# Nanobody mutations against a DUF3168 domain-containing protein

Target, a DUF3168 domain-containing protein from Amycolatopsis: MRFVVELGDLIARHLAAAGVGIYRADAGYAATETGIVFGGLPADPPRALALLLYPLTHDTDADAEYGLRIRFRSAGQDPRDLFDLVDGAFDALAGASEQQLGLGVHLVSRETSNPSGTDQNGRYVHTDTYRIRAHHPTRYRQ

Starting nanobody binder, numbered sequentially along the chain: EVQLVESGGGLVQAGGSLRLSCVASGITFGDHHSAWYRQPPGNERDWVATIGKDEANYADSVKGRFTVSRDNAKNTLYLQMNSLEPEDTATYYCWDVEYDIWGQGTLVTVSS

In silico complex, binder last:
């Protein structure tokens, strides 16, 4: 589990360094910030990205593939603001490898990009899924 | 309304087989990443299998015994479970990753 946690942290830090949002592993966010979080979209801040990693392949080789779901929400009801957020993340992630992310990452590619309706406050939600291929050593496979 | 409904669970003897179904309404599975998870009694929910755009993958504990598949014409995700063992006893859930929607679960009990 440590590898997946480290991968998620690296992706969040990379997005923050690229200016897509703010990442604080142990603190909340101001209402004016674009928050990078894990799991589902939080009630606050209004503008946010929620990252979720999940397995896509799990074979006996050290190379593995993971899914990365990113849910995007804009602060208001302006779809252009939402597209700016989605495109910013895409620019930062698509084609990334170990040179950008480290941790044995071979490739990051976006697989799907779909609107996901609105949240309970009428804020637009968009969902991208990415495929991440990475070298994931275990204690038996280096 | 968006909903996933699992069915096909029940009591089965060790060595037997079951096929679980997960029918989606309000969305289509299409090429979404989808998964089966299971929750053994008194334990946390464990990953079982994922079906992606072009391939399926399995937890080591079920590889070779379980097969996940998707029939887009019926908007249904399946889990074929063969060579069942008592350790497979759990409530099985399907999950659509993009909509973050879970079904209510279907109980599988494997008797020795």
């Amino acid at each position: 589990m440590r590898f997946v946690v480290e991968l998620g942290d690296l992706i969040a830090r990379h997005l923050a360094a690229a200016g897509v949002g703010i990442y604080r592993a142990d603190a909340g966010y101001a209402a004016t910030e674009t928050g990078i979080v894990f799991g589902g979209l939080p009630a606050d801040p209004p503008r946010a990205l929620a990252l979720l990693l999940y397995p896509l392949t799990h074979d006996t080789d050290a190379d593995a593939e993971y899914g990365l779901r990113i849910r995007f929400r804009s602060a208001g009801q302006d779809p252009r603001d939402l597209f700016d957020l989605v495109d910013g993340a895409f620019d930062a992630l698509a084609g990334a490898s170990e040179q950008q992310l480290g941790l044995g990452v071979h490739l990051v590619s976006r697989e799907t990009s779909n609107p996901s309706g609105t949240d309970q406050n009428g804020r637009y939600v968009h969902t991208d899924t990415y495929r991440i291929r990475a070298h994931h050593p275990t204690r038996y496979r280096q | 309304e968006v909903q996933l409904v699992e069915s096909g669970g029940g009591l089965v003897q060790a060595g037997g087989s079951l096929r679980l179904s997960c029918v989606a309404s309000g969305i289509t599975f299409g090429d979404h990443h989808s998964a089966w998870y299971r929750q053994p009694p008194g334990n946390e929910r464990d990953w079982v299998a994922t079906i992606g755009k072009d391939e399926a993958n399995y937890a080591d504990s079920v590889k070779g015994r379980f097969t996940v598949s998707r029939d887009n014409a019926k908007n249904t995700l399946y889990l074929q479970m063969n060579s069942l063992e008592p350790e497979d006893t759990a409530t099985y859930y399907c999950w659509d990753v993009e909509y973050d929607i879970w079904g209510q679960g279907t109980l599988v009990t494997v008797s020795s």

All structures and outcomes here are computed predictions, and no affinity has been measured.

## Candidate 1: Tyr58 to Met

The binder's Tyr58, in CDR2, only grazes target His58. The mutation to Met is favored by the calculation, and this candidate becomes the parent, the design on which further mutations are made. Met58 has the same faint contact, so the contacts do not explain the gain.

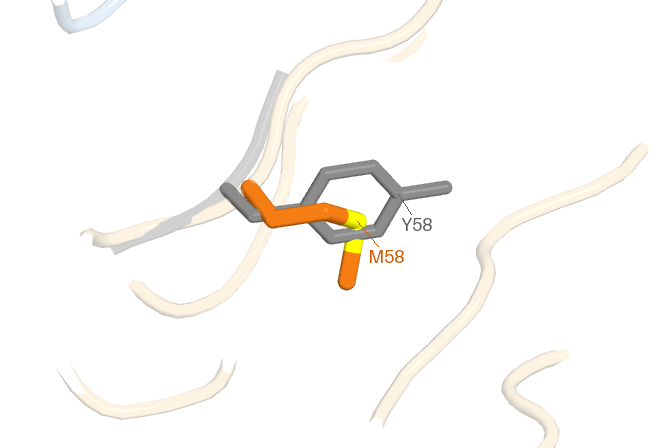
Tyr58 to Met, with the old side chain gray and the new one orange; target residues, otherwise blue, are too distant to be drawn. In every panel, a dashed line is a polar contact in that particular model; only those that persist from model to model count as bonds in the text.

## Candidate 2: His32 to Gln

In CDR1, His32 brushes target Asn114. With Gln, the candidate scores about level with the parent, which stays. Gln32 brushes target Thr129 instead. Hydrogen bonds from binder His33 to target Glu111 and from binder Glu98 to target Thr112 and Asn114 disappear, at no evident cost.

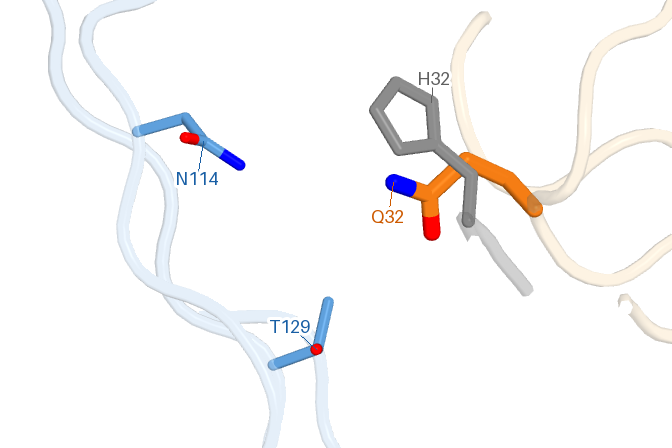
His32 to Gln, with target Asn114 and Thr129.

## Candidate 3: Trp95 to Tyr

Trp95 in CDR3 rests against target Leu52 and Tyr54. The Tyr candidate is far inferior by the score and is dropped. No reliable complex is predicted, perhaps because the smaller ring cannot cover this hydrophobic patch as the indole does.

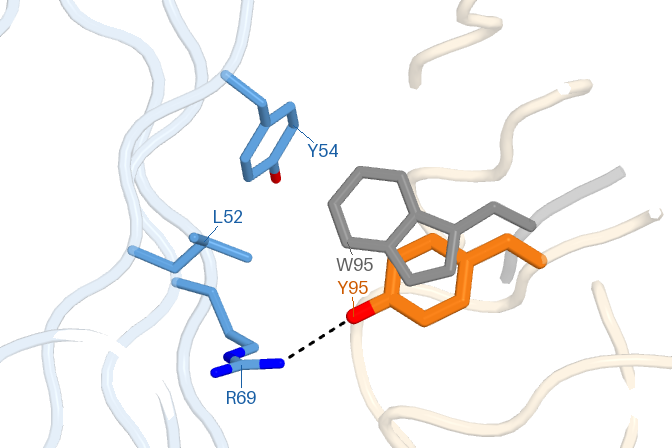
Trp95 to Tyr, with target Leu52, Tyr54 and Arg69.

## Candidate 4: Gly52 to Ala and Glu55 to Asp

In CDR2, Gly52 has no consistent target contact, while Glu55 forms a salt bridge with target Arg131 near the like charge of target Glu65. The calculation strongly favors the pair, and both mutations carry forward.

Asp55 keeps both charged neighbors, Ala52 lightly contacts target Glu111 and Arg131, and the binder's framework Trp47 gains packing against target Thr57. Alanine may stiffen the loop, or the shorter acid may fit better; this candidate cannot separate the two.

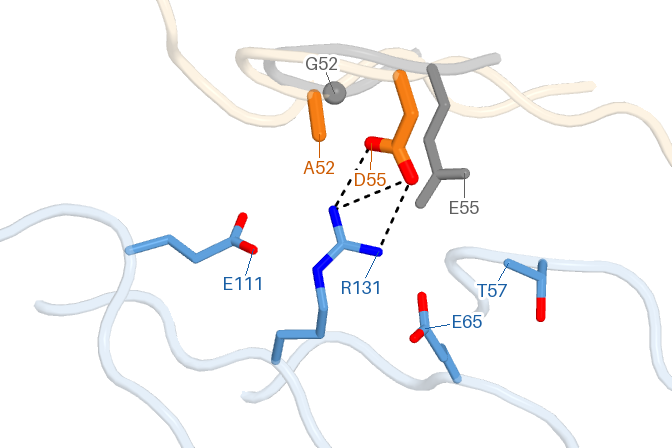
Gly52 to Ala and Glu55 to Asp, with target Thr57, Glu65, Glu111 and Arg131.

## Candidate 5: Val97 to Tyr

Val97 in CDR3 lies against target Tyr54 and Arg69, and its backbone hydrogen-bonds to that arginine. Tyr is heavily disfavored, so the parent stands. Tyr97 keeps the backbone bond and covers target Leu52 and Tyr54, while binder Trp95 loses both, suggesting that the large ring displaces it. Binder Trp47 also loses target Thr57, and a new salt bridge from binder Asp100 to target Arg71 does not compensate.

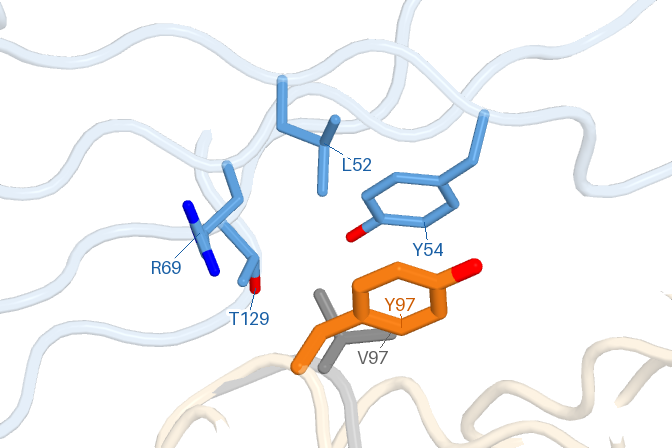
Val97 to Tyr, with target Leu52, Tyr54, Arg69 and Thr129.

## Candidate 6: Asn57 to Gly and Val97 to Ile

Asn57 in CDR2 hydrogen-bonds to the backbone of target Leu56 and leans on Leu56 and Thr57. Binder Val97 contacts target Tyr54 and Arg69. This candidate is superior by the score and becomes the parent.

Gly57 bonds to target Leu56 backbone to backbone, and Ile97 retains valine's contacts. Packing is lost between binder Trp47 and target Thr57 and His58, and between binder Trp95 and target Tyr54. Closer backbone pairing or a slightly fuller aliphatic side chain could outweigh these losses, but neither mutation is isolated.

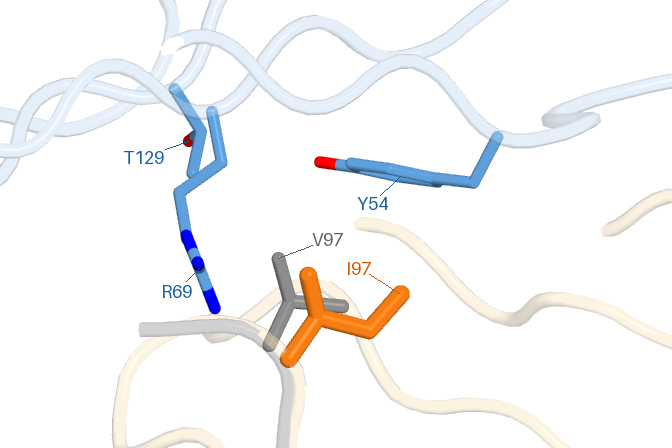
Val97 to Ile, with target Tyr54, Arg69 and Thr129.

## Candidate 7: Thr50 to Glu and Asp100 to Glu

Thr50 in CDR2 hydrogen-bonds to the backbone of target Pro55 and touches Leu56. Asp100 in CDR3 sits against target Arg69 in a salt bridge. The calculation sharply disfavors the pair, and neither is kept. The binder cannot be placed with confidence. Glu50 would lack threonine's hydroxyl donor and Glu100 may overreach the arginine, so either could be responsible.

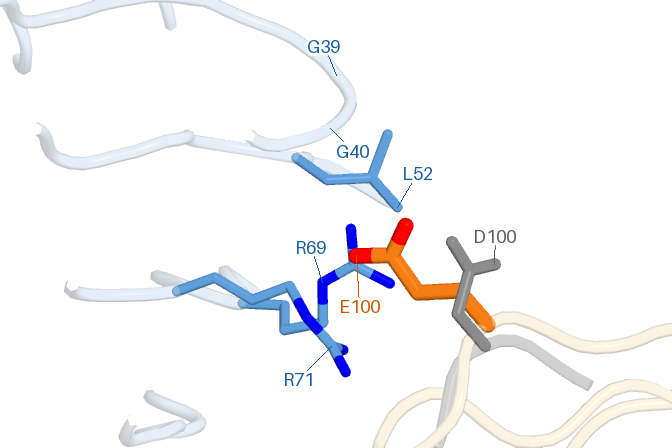
Asp100 to Glu, overlaid on the parent's pose, with target Leu52, Arg69 and Arg71.

## Candidate 8: Glu98 to Asp and Asp100 to Trp

Glu98 in CDR3 hydrogen-bonds to target Thr112 and Asn114, lies against Asn114 and Thr127, and bonds to Arg71 through its backbone. Binder Asp100 pairs with target Arg69. By the score, the candidate is far inferior, leaving the parent in place. Its placement is uncertain. Asp98 may be too short for its partners, and Trp100 trades charge for bulk, but their shares are unknown.

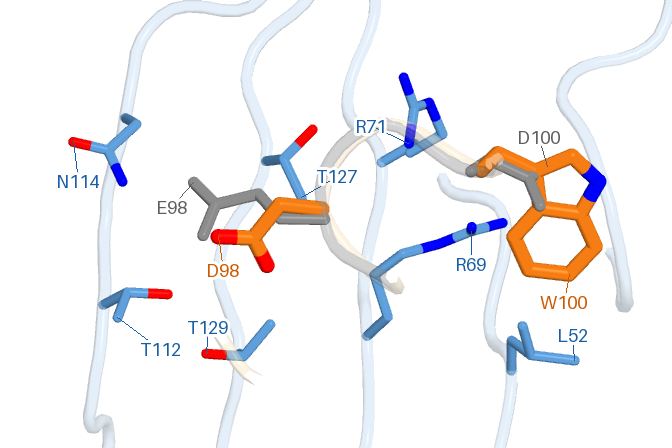
Glu98 to Asp and Asp100 to Trp, overlaid on the parent's pose, with target Arg69, Arg71, Thr112 and Asn114.

## Candidate 9: Ala52 to Gly and Ile97 to Val

Binder Ala52 skims target Leu56, Glu111 and Arg131, while binder Ile97 contacts target Tyr54 and Arg69. Reverting both is strongly disfavored, and the parent remains.

Gly52 has no lasting contact, and Val97 keeps isoleucine's partners. Binder Asp60 and Trp95 gain packing against target Tyr140 and Tyr54, respectively. The hydrogen bonds lost in candidate 2 vanish again, but since that loss is tolerated there, a looser fit of the smaller residues may matter more.

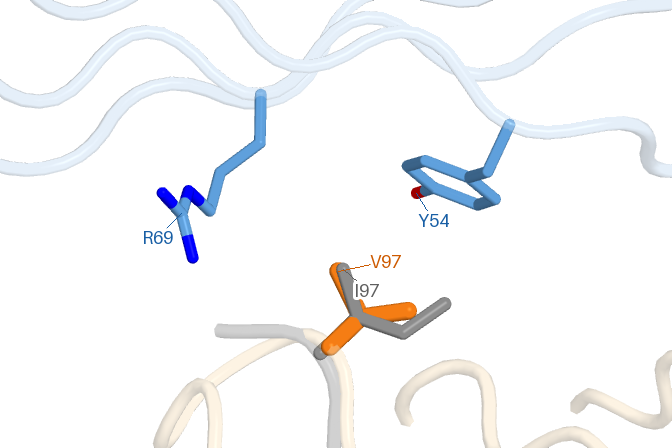
Ile97 to Val, with target Tyr54 and Arg69.

## Candidate 10: Tyr99 to Leu

In the parent, Tyr99 of CDR3 makes only glancing contact with target Arg71. Leu is superior by the score and carries forward. Its backbone hydrogen-bonds to Arg71. The starting design has that bond with tyrosine too, so leucine may simply help the loop settle.

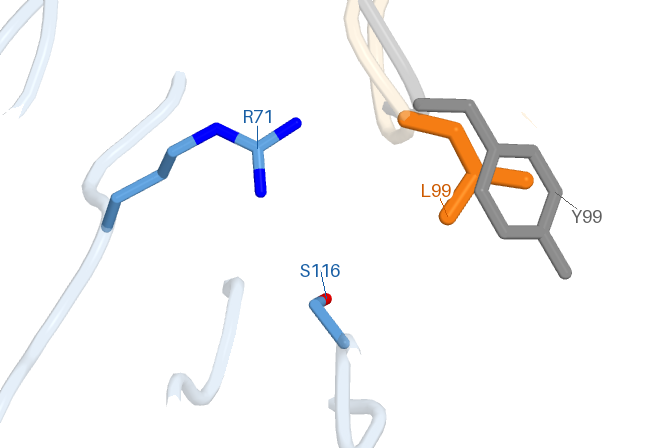
Tyr99 to Leu, with target Arg71 and Ser116.

## Candidate 11: Ala52 to Gly

Binder Ala52, in light contact with target Leu56, Glu111 and Arg131, now changes alone. The calculation disfavors Gly, so Ala stays. Gly52 grazes only Leu56, although binder Lys53 gains packing against target Glu111. This isolates a benefit from the methyl group, plausibly through filling space or restraining CDR2.

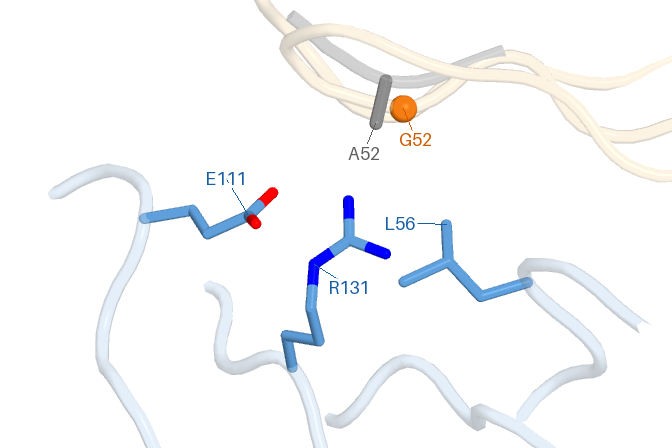
Ala52 to Gly, with target Leu56, Glu111 and Arg131.

## Candidate 12: Asp31 to Asn

Asp31 in CDR1 just reaches target Thr112. The score is essentially unchanged with Asn, and the parent is retained. Asn31 makes the same marginal contact, and binder Glu98 adds packing against target Thr129. Charge seems to matter little at this peripheral position.

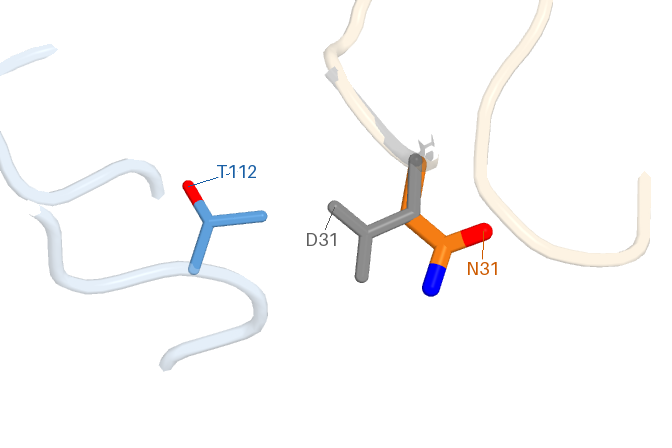
Asp31 to Asn, with target Thr112.

## Candidate 13: Leu99 to Ala

Binder Leu99 hydrogen-bonds to target Arg71 through its backbone. The calculation has no clear preference between Ala and Leu, so Leu remains. Ala99 preserves the bond, though binder His33 loses packing against target Thr129. A large side chain appears unnecessary here.

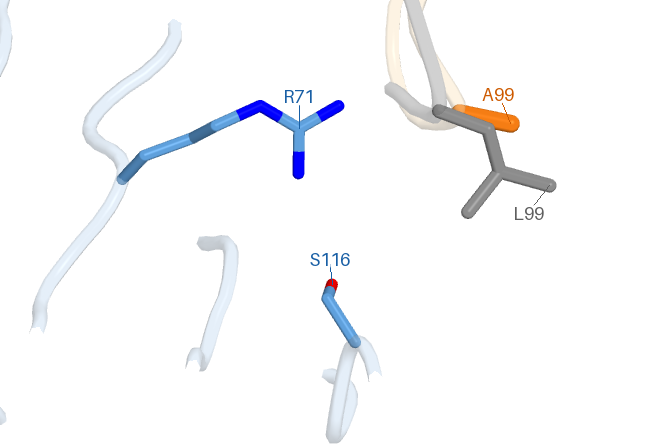
Leu99 to Ala, with target Arg71 and Ser116.

## Candidate 14: Gly57 to Asp and Glu98 to Tyr

Binder Gly57 pairs with the backbone of target Leu56, and binder Glu98 engages target Arg71, Thr112, Asn114 and Thr127. Far inferior by the score, this candidate is set aside. It yields no dependable binding geometry. Asp57 might disturb the backbone pairing, or Tyr98 might crowd a polar site suited to a carboxylate.

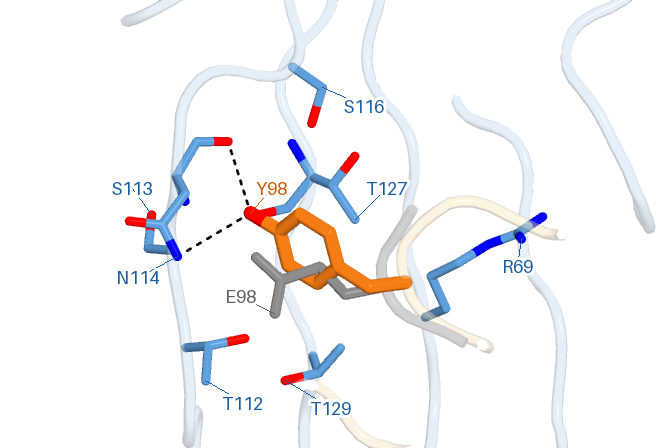
Glu98 to Tyr, with target Thr112, Asn114, Thr127 and Thr129.

## Candidate 15: Asp100 to Tyr

Binder Asp100 lies against target Arg69 and forms a salt bridge with it. Tyr is strongly disfavored by the calculation and is not adopted. This mutation alone leaves the complex without a trustworthy arrangement, probably through lost charge pairing, added bulk or both.

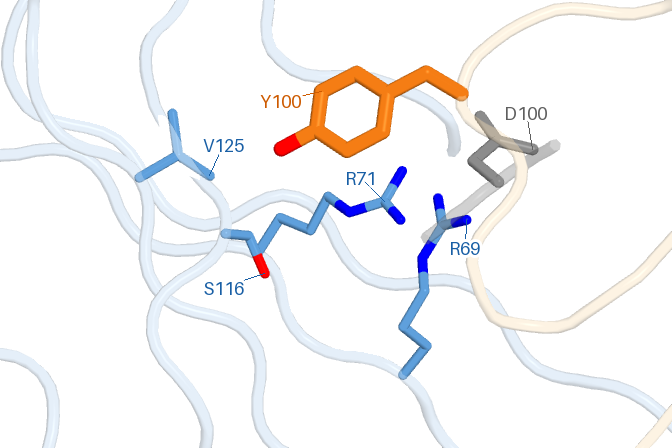
Asp100 to Tyr, with target Arg69, Arg71, Ser116 and Val125.

## Candidate 16: Thr50 to Arg

Binder Thr50 bonds to the backbone of target Pro55 and rests against Leu56. The Arg candidate is greatly inferior by the score, and Thr stays. Arg50 keeps the hydrogen bond but shifts its packing to target Tyr54 and Pro55. Binder Ala52 gains packing against target Leu56, while binder Asp100 loses it against target Arg69. The long, charged side chain may unsettle the wider fit.

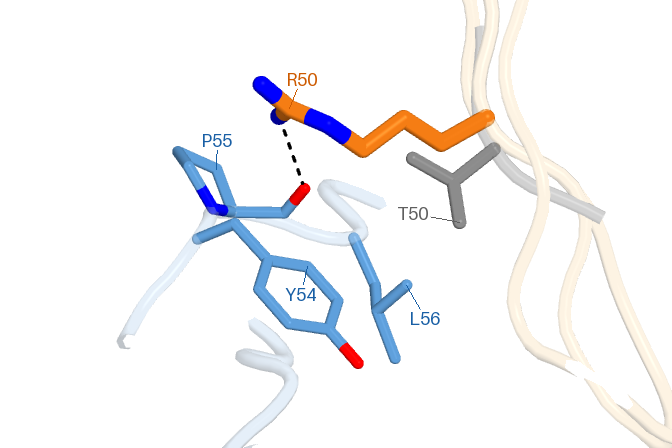
Thr50 to Arg, with target Tyr54, Pro55 and Leu56.

## The final design

Candidate 10 is the best overall and is far superior to the start by the score. It carries Gly52 to Ala, Glu55 to Asp, Asn57 to Gly, Tyr58 to Met, Val97 to Ile and Tyr99 to Leu. Its interface, on the target's strands, is confidently predicted.

Final sequence: EVQLVESGGGLVQAGGSLRLSCVASGITFGDHHSAWYRQPPGNERDWVATIAKDDAGMADSVKGRFTVSRDNAKNTLYLQMNSLEPEDTATYYCWDIELDIWGQGTLVTVSS

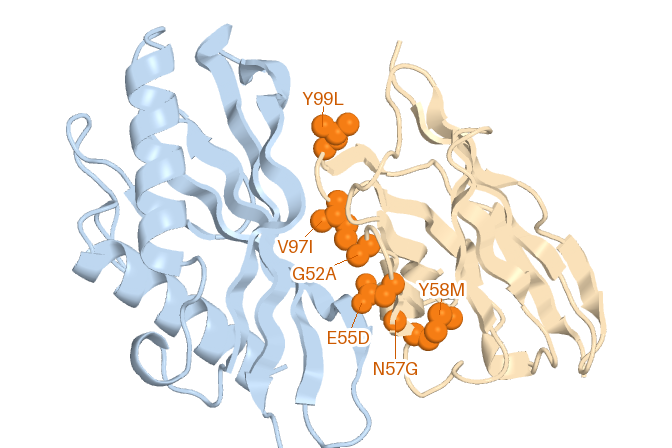
The final complex, with the target pale blue, the binder pale orange and the mutated side chains as orange spheres.

## What this target wants from a binder

In the binder's CDR3, the predictions favor Trp95 against target Leu52 and a branched aliphatic residue such as Ile97 against target Tyr54. They also favor Glu98 reaching target Thr112 and Asn114, and Asp100 pairing with target Arg69. The backbone of binder residues 97 to 99 bonds to target Arg69 and Arg71, with Leu or Ala serving similarly at 99.

In CDR2, the favored design uses compact residues: Thr50 and Gly57 bond to the target backbone at Pro55 and Leu56, Ala52 outperforms glycine, and Asp55 pairs with target Arg131. Met58 is preferred to Tyr for unclear reasons. Binder His33 bonds to target Tyr54 and Glu111, and binder Trp47 covers target Pro55, though neither is tested by mutation.

The predictions argue against Tyr at binder positions 95, 97 or 100 and Arg at 50. Glu50, Asp57, Asp98, Tyr98, Glu100 and Trp100 also warrant caution, although each is disfavored only as part of a pair.